# Reading substitutions in a nanobody against ACR

The target is the ACT domain-containing protein ACR, from commelinids.

Target sequence: MISLPNIVDVDIATHIEIHDDGPERSLLLVETADRPGLLIDLVKIISDNSVTVQSGEFDTEGLLAKAKFHVSYRGKPLIKSLKDVIVNSLRYYLRRPTTEDASF

Starting nanobody, numbered sequentially along the chain: QVKLQESGGGLVQPGESLTLSCAVSVRTFSLYQLGWYRQAPGKQREMVASILLEGITKYLDSVKGRFTVSRDNTKNTVKLQMNSLKPEDTAIYYCNAQSRDDGDFYEYWGQGTQVTVSS

In silico complex, binder last:
Amino acid sequence: MISLPNIVDVDIATHIEIHDDGPERSLLLVETADRPGLLIDLVKIISDNSVTVQSGEFDTEGLLAKAKFHVSYRGKPLIKSLKDVIVNSLRYYLRRPTTEDASF
Amino acid sequence: QVKLQESGGGLVQPGESLTLSCAVSVRTFSLYQLGWYRQAPGKQREMVASILLEGITKYLDSVKGRFTVSRDNTKNTVKLQMNSLKPEDTAIYYCNAQSRDDGDFYEYWGQGTQVTVSS
């Protein structure tokens, strides 16, 4: 195993967490590479799963975006299976190669 | 045809407030992420505030707590309330609208409105 900086020089780690935040909502945390339309796309993916986005914060630091969403399903925190669907949907969307072909 | 028209700029003293407004001519205003950017002479344009939904906003660190972005989907307007203004806030402020349509990303700009905070 050889760790070469240039083989992963544009790879930015994606971190997704979701936890209950009281009896009426869950907190979804997303850290990923910033890109045009990211916030629009994140909210669309969440909403396409019938999850309501109540509020959120979206900040950038360099090349990274950090998003925090307060979400609910029918006024309640997301159950485990729906949390897994949301995380998997976001991971699939966010893990698409963005620089592998364009950088070369 | 998407058009954005800013208003509300002007000359103010430090510590005063201004409200910028932007009228956005689009058919489905609620689908847009809206925002305000600014550009001072000799500097790159920078994001000041953006809003996708009433509760989903983003701010430049130096304006957090002083500026508030809001949108009115019935009037197709986005506003920037600017409080506790400082000379460093002097710039041309541009309205911005972003959307995703059929996989493609679109971005639109207004012509800008000058905000000058005297030193």

Every structure here, and every gain, loss or tie in binding, is a computed estimate rather than a measurement.

## 1. T57I and R100A

Binder T57, in CDR2, makes a backbone hydrogen bond with target F58. Binder R100, in CDR3, forms a salt bridge with target D41. Is replacing both deleterious to binding?

Prediction: Yes, it is deleterious, and the start remains the current lead. No reliable pose emerges. Alanine cannot form the salt bridge, a plausible cost, though T57I may contribute.

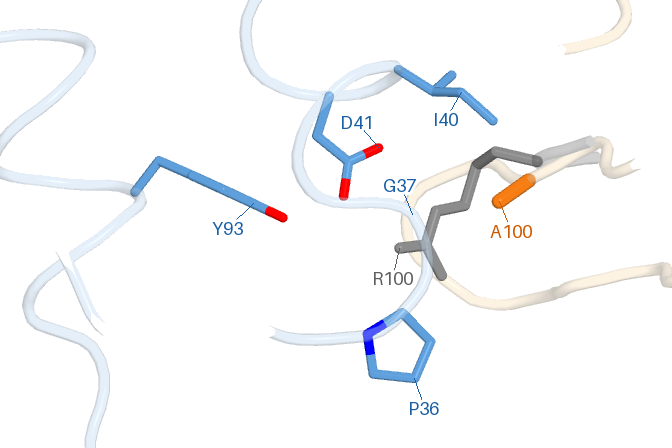
R100A laid onto the earlier pose, with the old side chain gray, the new one orange, and target residues including P36 and D41 blue. Dashes in these pictures mark polar contacts in a single prediction; the text goes by what most predictions agree on, which may be fewer bonds.

## 2. G55P and F105L

Binder G55, in CDR2, shares a backbone hydrogen bond with target G56, while F105, in CDR3, rests against target P36 and G37. Would one anticipate this variant to bind less well than the current lead?

Prediction: Yes, weaker binding is anticipated, and the binder cannot be placed with confidence. Proline may strain a loop that pairs with a target strand, but the two substitutions are not separated here.

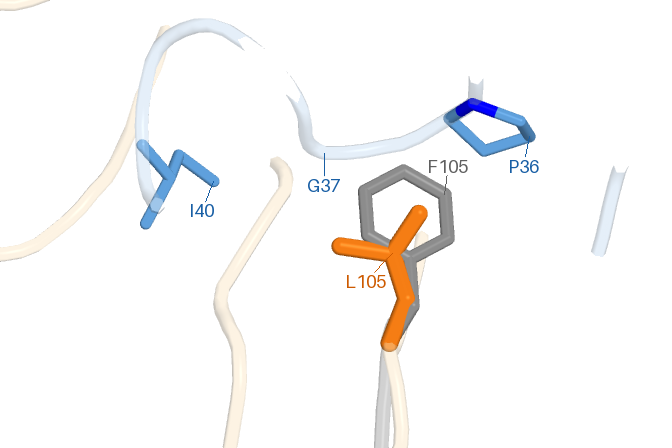
F105L beside target P36, G37 and I40.

## 3. Y59F and R100K

Binder Y59, in CDR2, only grazes target D59, and R100 pairs with target D41. Do these conservative substitutions make the binder stick better?

Prediction: No, binding worsens, with no dependable pose. Lysine keeps the charge but may lack the reach and hydrogen-bonding geometry of arginine. Losing the tyrosine hydroxyl could also matter.

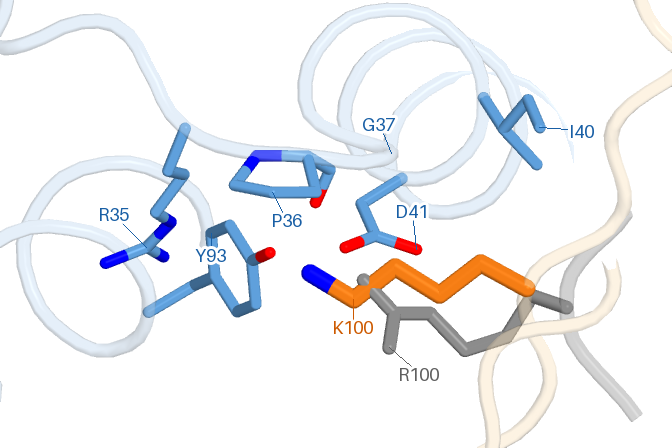
R100K laid onto the earlier pose, near target P36, I40 and D41.

## 4. L52R and R100H

Binder L52, in CDR2, lies against L39, I40 and V43 on a target helix, and R100 reaches target D41. Do these substitutions make a weaker binder?

Prediction: Yes, weaker, and the complex is too uncertain to read. Arginine would bring charge to a hydrophobic patch, while histidine is short and mostly uncharged. Either could be responsible.

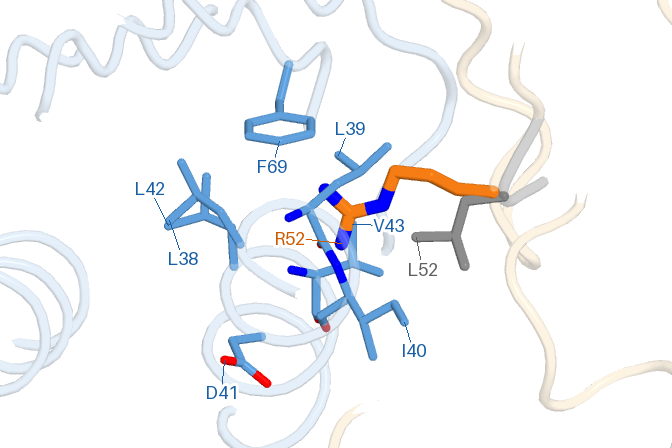
L52R laid onto the earlier pose, facing target L39, I40 and V43.

## 5. S99I

Binder S99, in CDR3, just brushes target I40. Is S99I a gain-of-affinity substitution?

Prediction: No, affinity is about the same, and the start stays the current lead. Isoleucine also only brushes target I40, although binder R100 now packs against target D41. Position 99 seems too peripheral for added hydrophobic bulk to help.

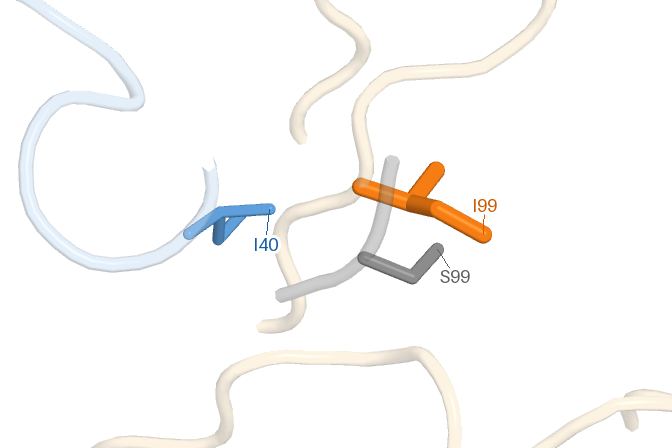
S99I near target I40.

## 6. Q33L and F105L

Binder Q33, in CDR1, contacts target L39 and I40, and F105 covers target P36 and G37. Is putting leucine at both positions deleterious?

Prediction: No, it is advantageous, and this variant becomes the current lead. Binder L33 touches only target I40, while L105 keeps both loop contacts. Binder T57 adds a backbone hydrogen bond to target G56, R100 packs against target D41, and L52 loses target I40.

Removing a polar amide from a hydrophobic surface may help, though neither substitution can take sole credit. Since F105L is tolerated here, G55P looks the likelier problem in variant 2.

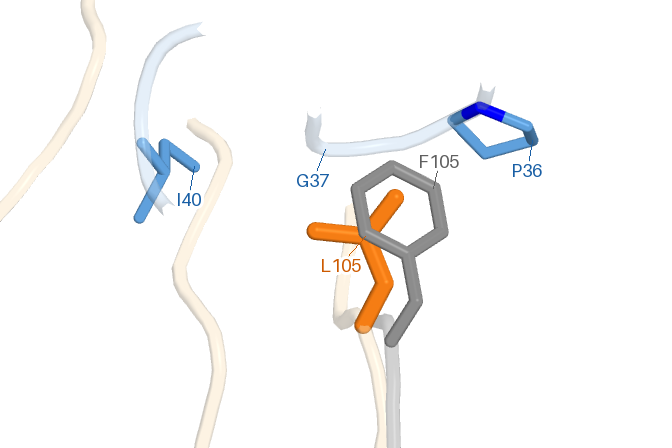
F105L against target P36, G37 and I40.

## 7. G55N

Binder G55 has no side chain and meets target G56 through a backbone hydrogen bond. Would one anticipate G55N to bind less well than the current lead?

Prediction: No, one would anticipate better binding, and G55N is carried forward. Asparagine keeps that bond, adds one to the backbone of target Q54, and packs against target S55. A small polar side chain probably suits this strand edge because it can satisfy exposed backbone groups.

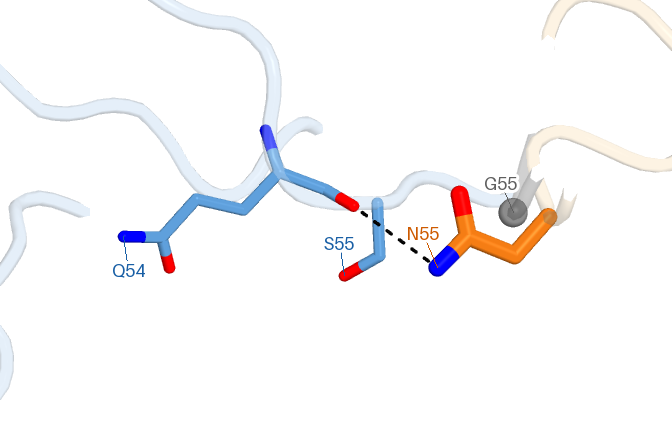
G55N alongside target Q54 and S55.

## 8. I56V

In the current lead, binder I56 of CDR2 contacts target L39, V53, S55, G56 and F69. Does trimming it to valine make the binder stick better?

Prediction: Yes, binding improves, and I56V is kept. Valine retains target L39, S55 and G56 but gives up V53 and F69. Meanwhile, binder L53 gains contacts with target V43 and V53. The smaller side chain may let CDR2 settle more closely, so that a neighbor supplies the packing.

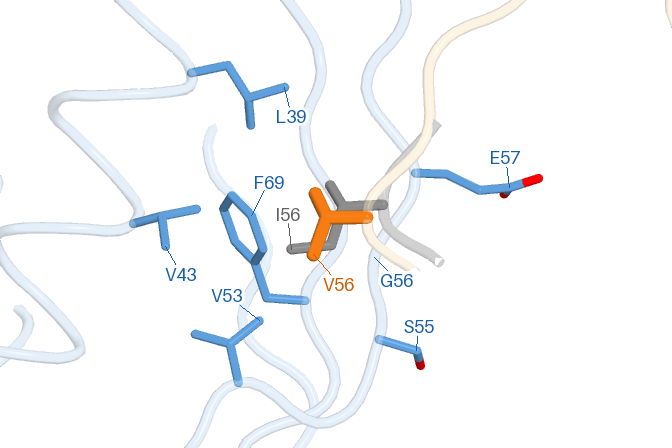
I56V among target L39, V53, S55, G56 and F69.

## 9. K58S and E107A

Binder K58, in CDR2, lies against target F58, whereas E107, in CDR3, has no persistent target contact. Does this pair make a weaker binder?

Prediction: No, a stronger one, and both substitutions enter the current lead. Binder S58 still packs against target F58 and now hydrogen-bonds to its backbone, while A107 stays out of contact. The new bond is an appealing explanation, but an indirect effect of E107A cannot be excluded.

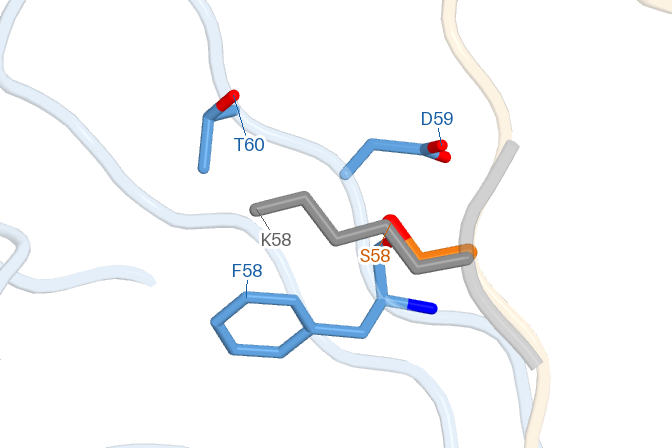
K58S beside target F58, D59 and T60.

## 10. S58M

Binder S58 both touches target F58 and bonds to its backbone. Is S58M a gain-of-affinity substitution?

Prediction: No, it greatly reduces affinity. Methionine spreads across target L39, G56, E57, F58 and F69, but the serine's hydrogen bond is gone and the pose shifts. Binder L33, M47 and V56 gain packing, while L53 loses target V53, and N55 loses target S55 and its backbone bond to target G56.

Methionine seems to push into the hydrophobic surface at the expense of strand pairing. A longer contact list need not mean a better fit.

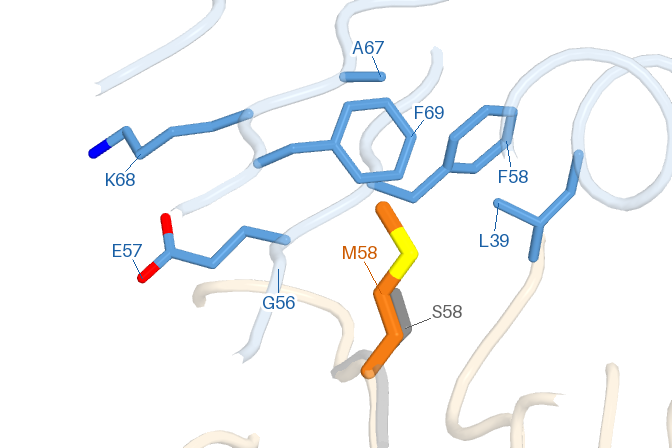
S58M with the old binder laid onto the new pose, near target L39, G56, E57, F58 and F69.

## 11. L33F

Binder L33 rests on target I40. Is enlarging it to phenylalanine deleterious?

Prediction: Yes, severely so, and no credible pose is found. The rigid ring is probably too bulky for the space beside the target helix.

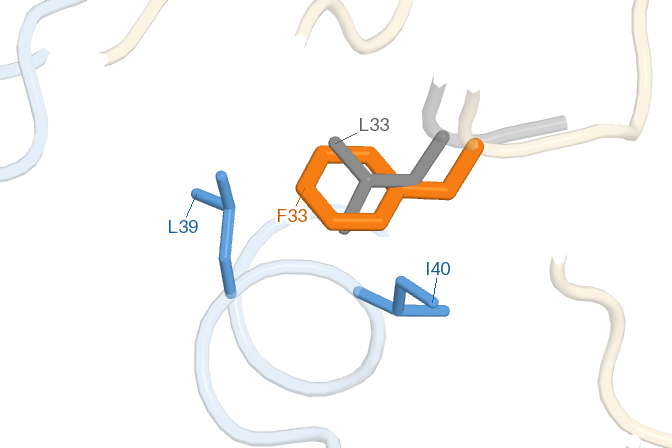
L33F next to target L39 and I40.

## 12. L33I and Y59N

Binder L33 contacts target I40, and Y59 lightly touches target F58 and D59. Would one anticipate this variant to bind less well than the current lead?

Prediction: Yes, weaker binding is anticipated. Binder I33 reaches both target L39 and I40, and N59 keeps the same faint contacts, so the contacts do not explain the decline. Either substitution might disturb the binder's own packing.

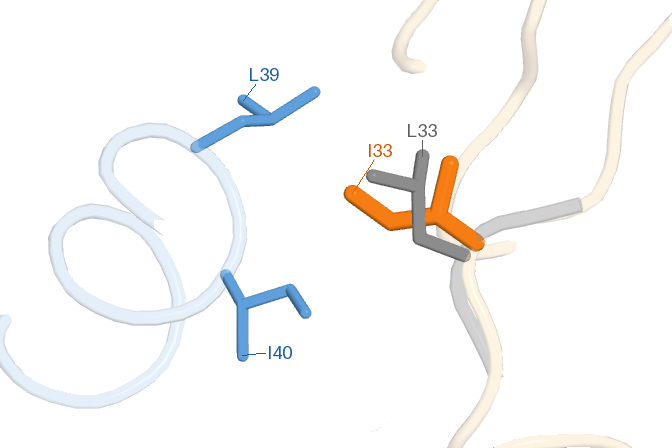
L33I next to target L39 and I40.

## 13. T57I and S58G

Binder T57 pairs its backbone with target G56 and F58, and S58 packs against and hydrogen-bonds to target F58. Does changing both make the binder stick better?

Prediction: No, binding gets worse. Binder I57 preserves both backbone bonds, but G58 loses the serine's bond and scarcely reaches target F58. Binder V56 also loses target S55. The missing hydroxyl and glycine's flexibility are likely costs, although T57I is not tested alone.

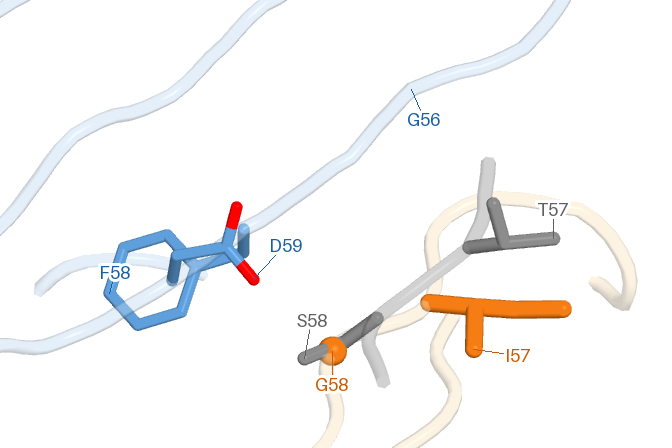
T57I and S58G opposite target G56, F58 and D59.

## 14. N55S

Binder N55 hydrogen-bonds to the backbones of target Q54 and G56 and touches target S55. Does N55S make a weaker binder?

Prediction: No, binding is essentially unchanged, and the current lead keeps asparagine. Serine reproduces all three interactions, suggesting that either small polar side chain can do this job.

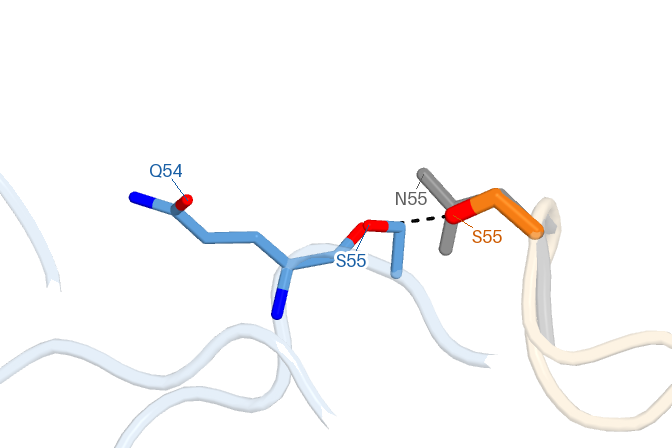
N55S alongside target Q54 and S55.

## 15. L52S and N55S

Binder L52 sits on target L39 and V43, while N55 engages target Q54, S55 and G56. Is serine at both positions a gain-of-affinity change?

Prediction: No, affinity falls sharply, and the binder has no well-defined pose. Because N55S alone is neutral, L52S is the probable cause. Serine is likely too small and polar to cover this hydrophobic patch, which fits the decline when arginine is tried here in variant 4.

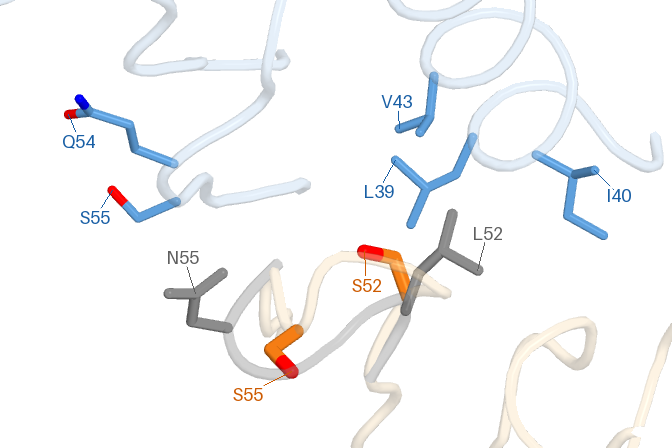
L52S and N55S laid onto the earlier pose, near target L39, V43, Q54 and S55.

## 16. N55P and L105V

Binder N55 runs along target Q54, S55 and G56, and L105 covers target P36 and G37. Are these substitutions deleterious?

Prediction: Yes, strongly deleterious. Binder P55 keeps the backbone bond to target G56, but merely touches target Q54 instead of bonding to it. Binder V105 reaches only target P36. Elsewhere, binder L53 loses target V53 and V56 loses target S55, while E54 picks up target V53 and V56 picks up target F69.

Proline may distort CDR2, and valine may be too short for the target loop. Their shares of the loss are unknown.

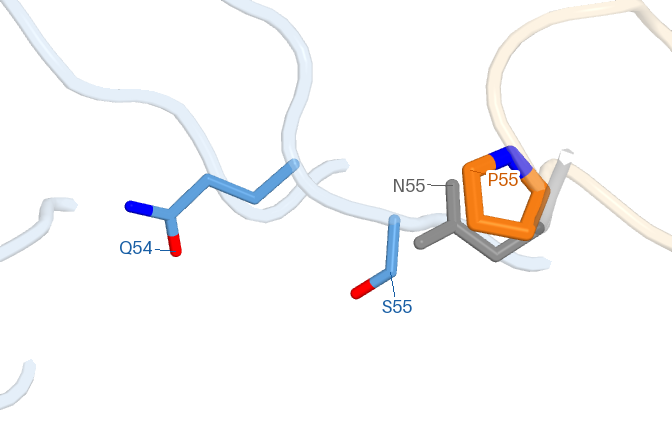
N55P alongside target Q54 and S55.

## What this target wants

The best design overall is variant 9, carrying Q33L, G55N, I56V, K58S, F105L and E107A. It is predicted to bind far better than the start, with a confidently modelled interface.

Final sequence: QVKLQESGGGLVQPGESLTLSCAVSVRTFSLYLLGWYRQAPGKQREMVASILLENVTSYLDSVKGRFTVSRDNTKNTVKLQMNSLKPEDTAIYYCNAQSRDDGDLYAYWGQGTQVTVSS

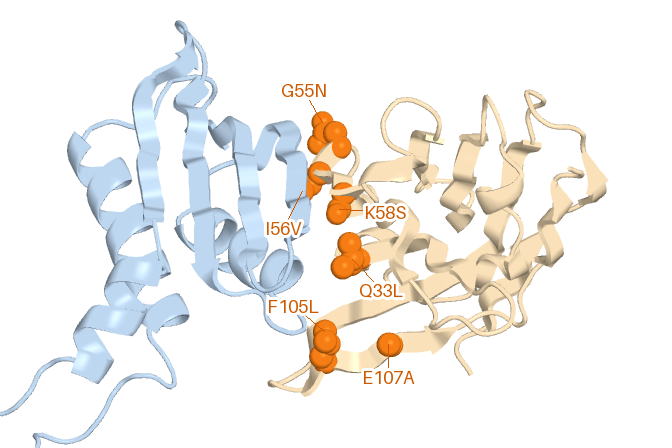
The whole final complex, with the target pale blue, the binder pale orange, and side chains that differ from the start as orange spheres.

The predictions favor a CDR2 that pairs with the target strand from Q54 to F58. Binder position 55 suits asparagine or serine, T57 supplies backbone hydrogen bonds, and serine at 58 bonds to the backbone of target F58.

Against the target's hydrophobic L39, I40, V43 and V53, they favor moderately sized aliphatic side chains: binder L33, L52, L53 and V56. Binder L105 covers target P36 and G37.

Two salt bridges complete the modelled interface. Binder R100 pairs with target D41 and also bonds to the backbone of target P36. Every variant replacing it fares worse, though each carries a second substitution. Framework K64 pairs with target D59 and is never varied.

The predictions argue most clearly against phenylalanine at binder position 33, methionine at 58 and serine at 52. On less direct evidence, they also disfavor arginine at 52, proline at 55 and glycine at 58. Overall, they favor snug side chains that preserve the strand pairing over bulk that simply touches more of the target.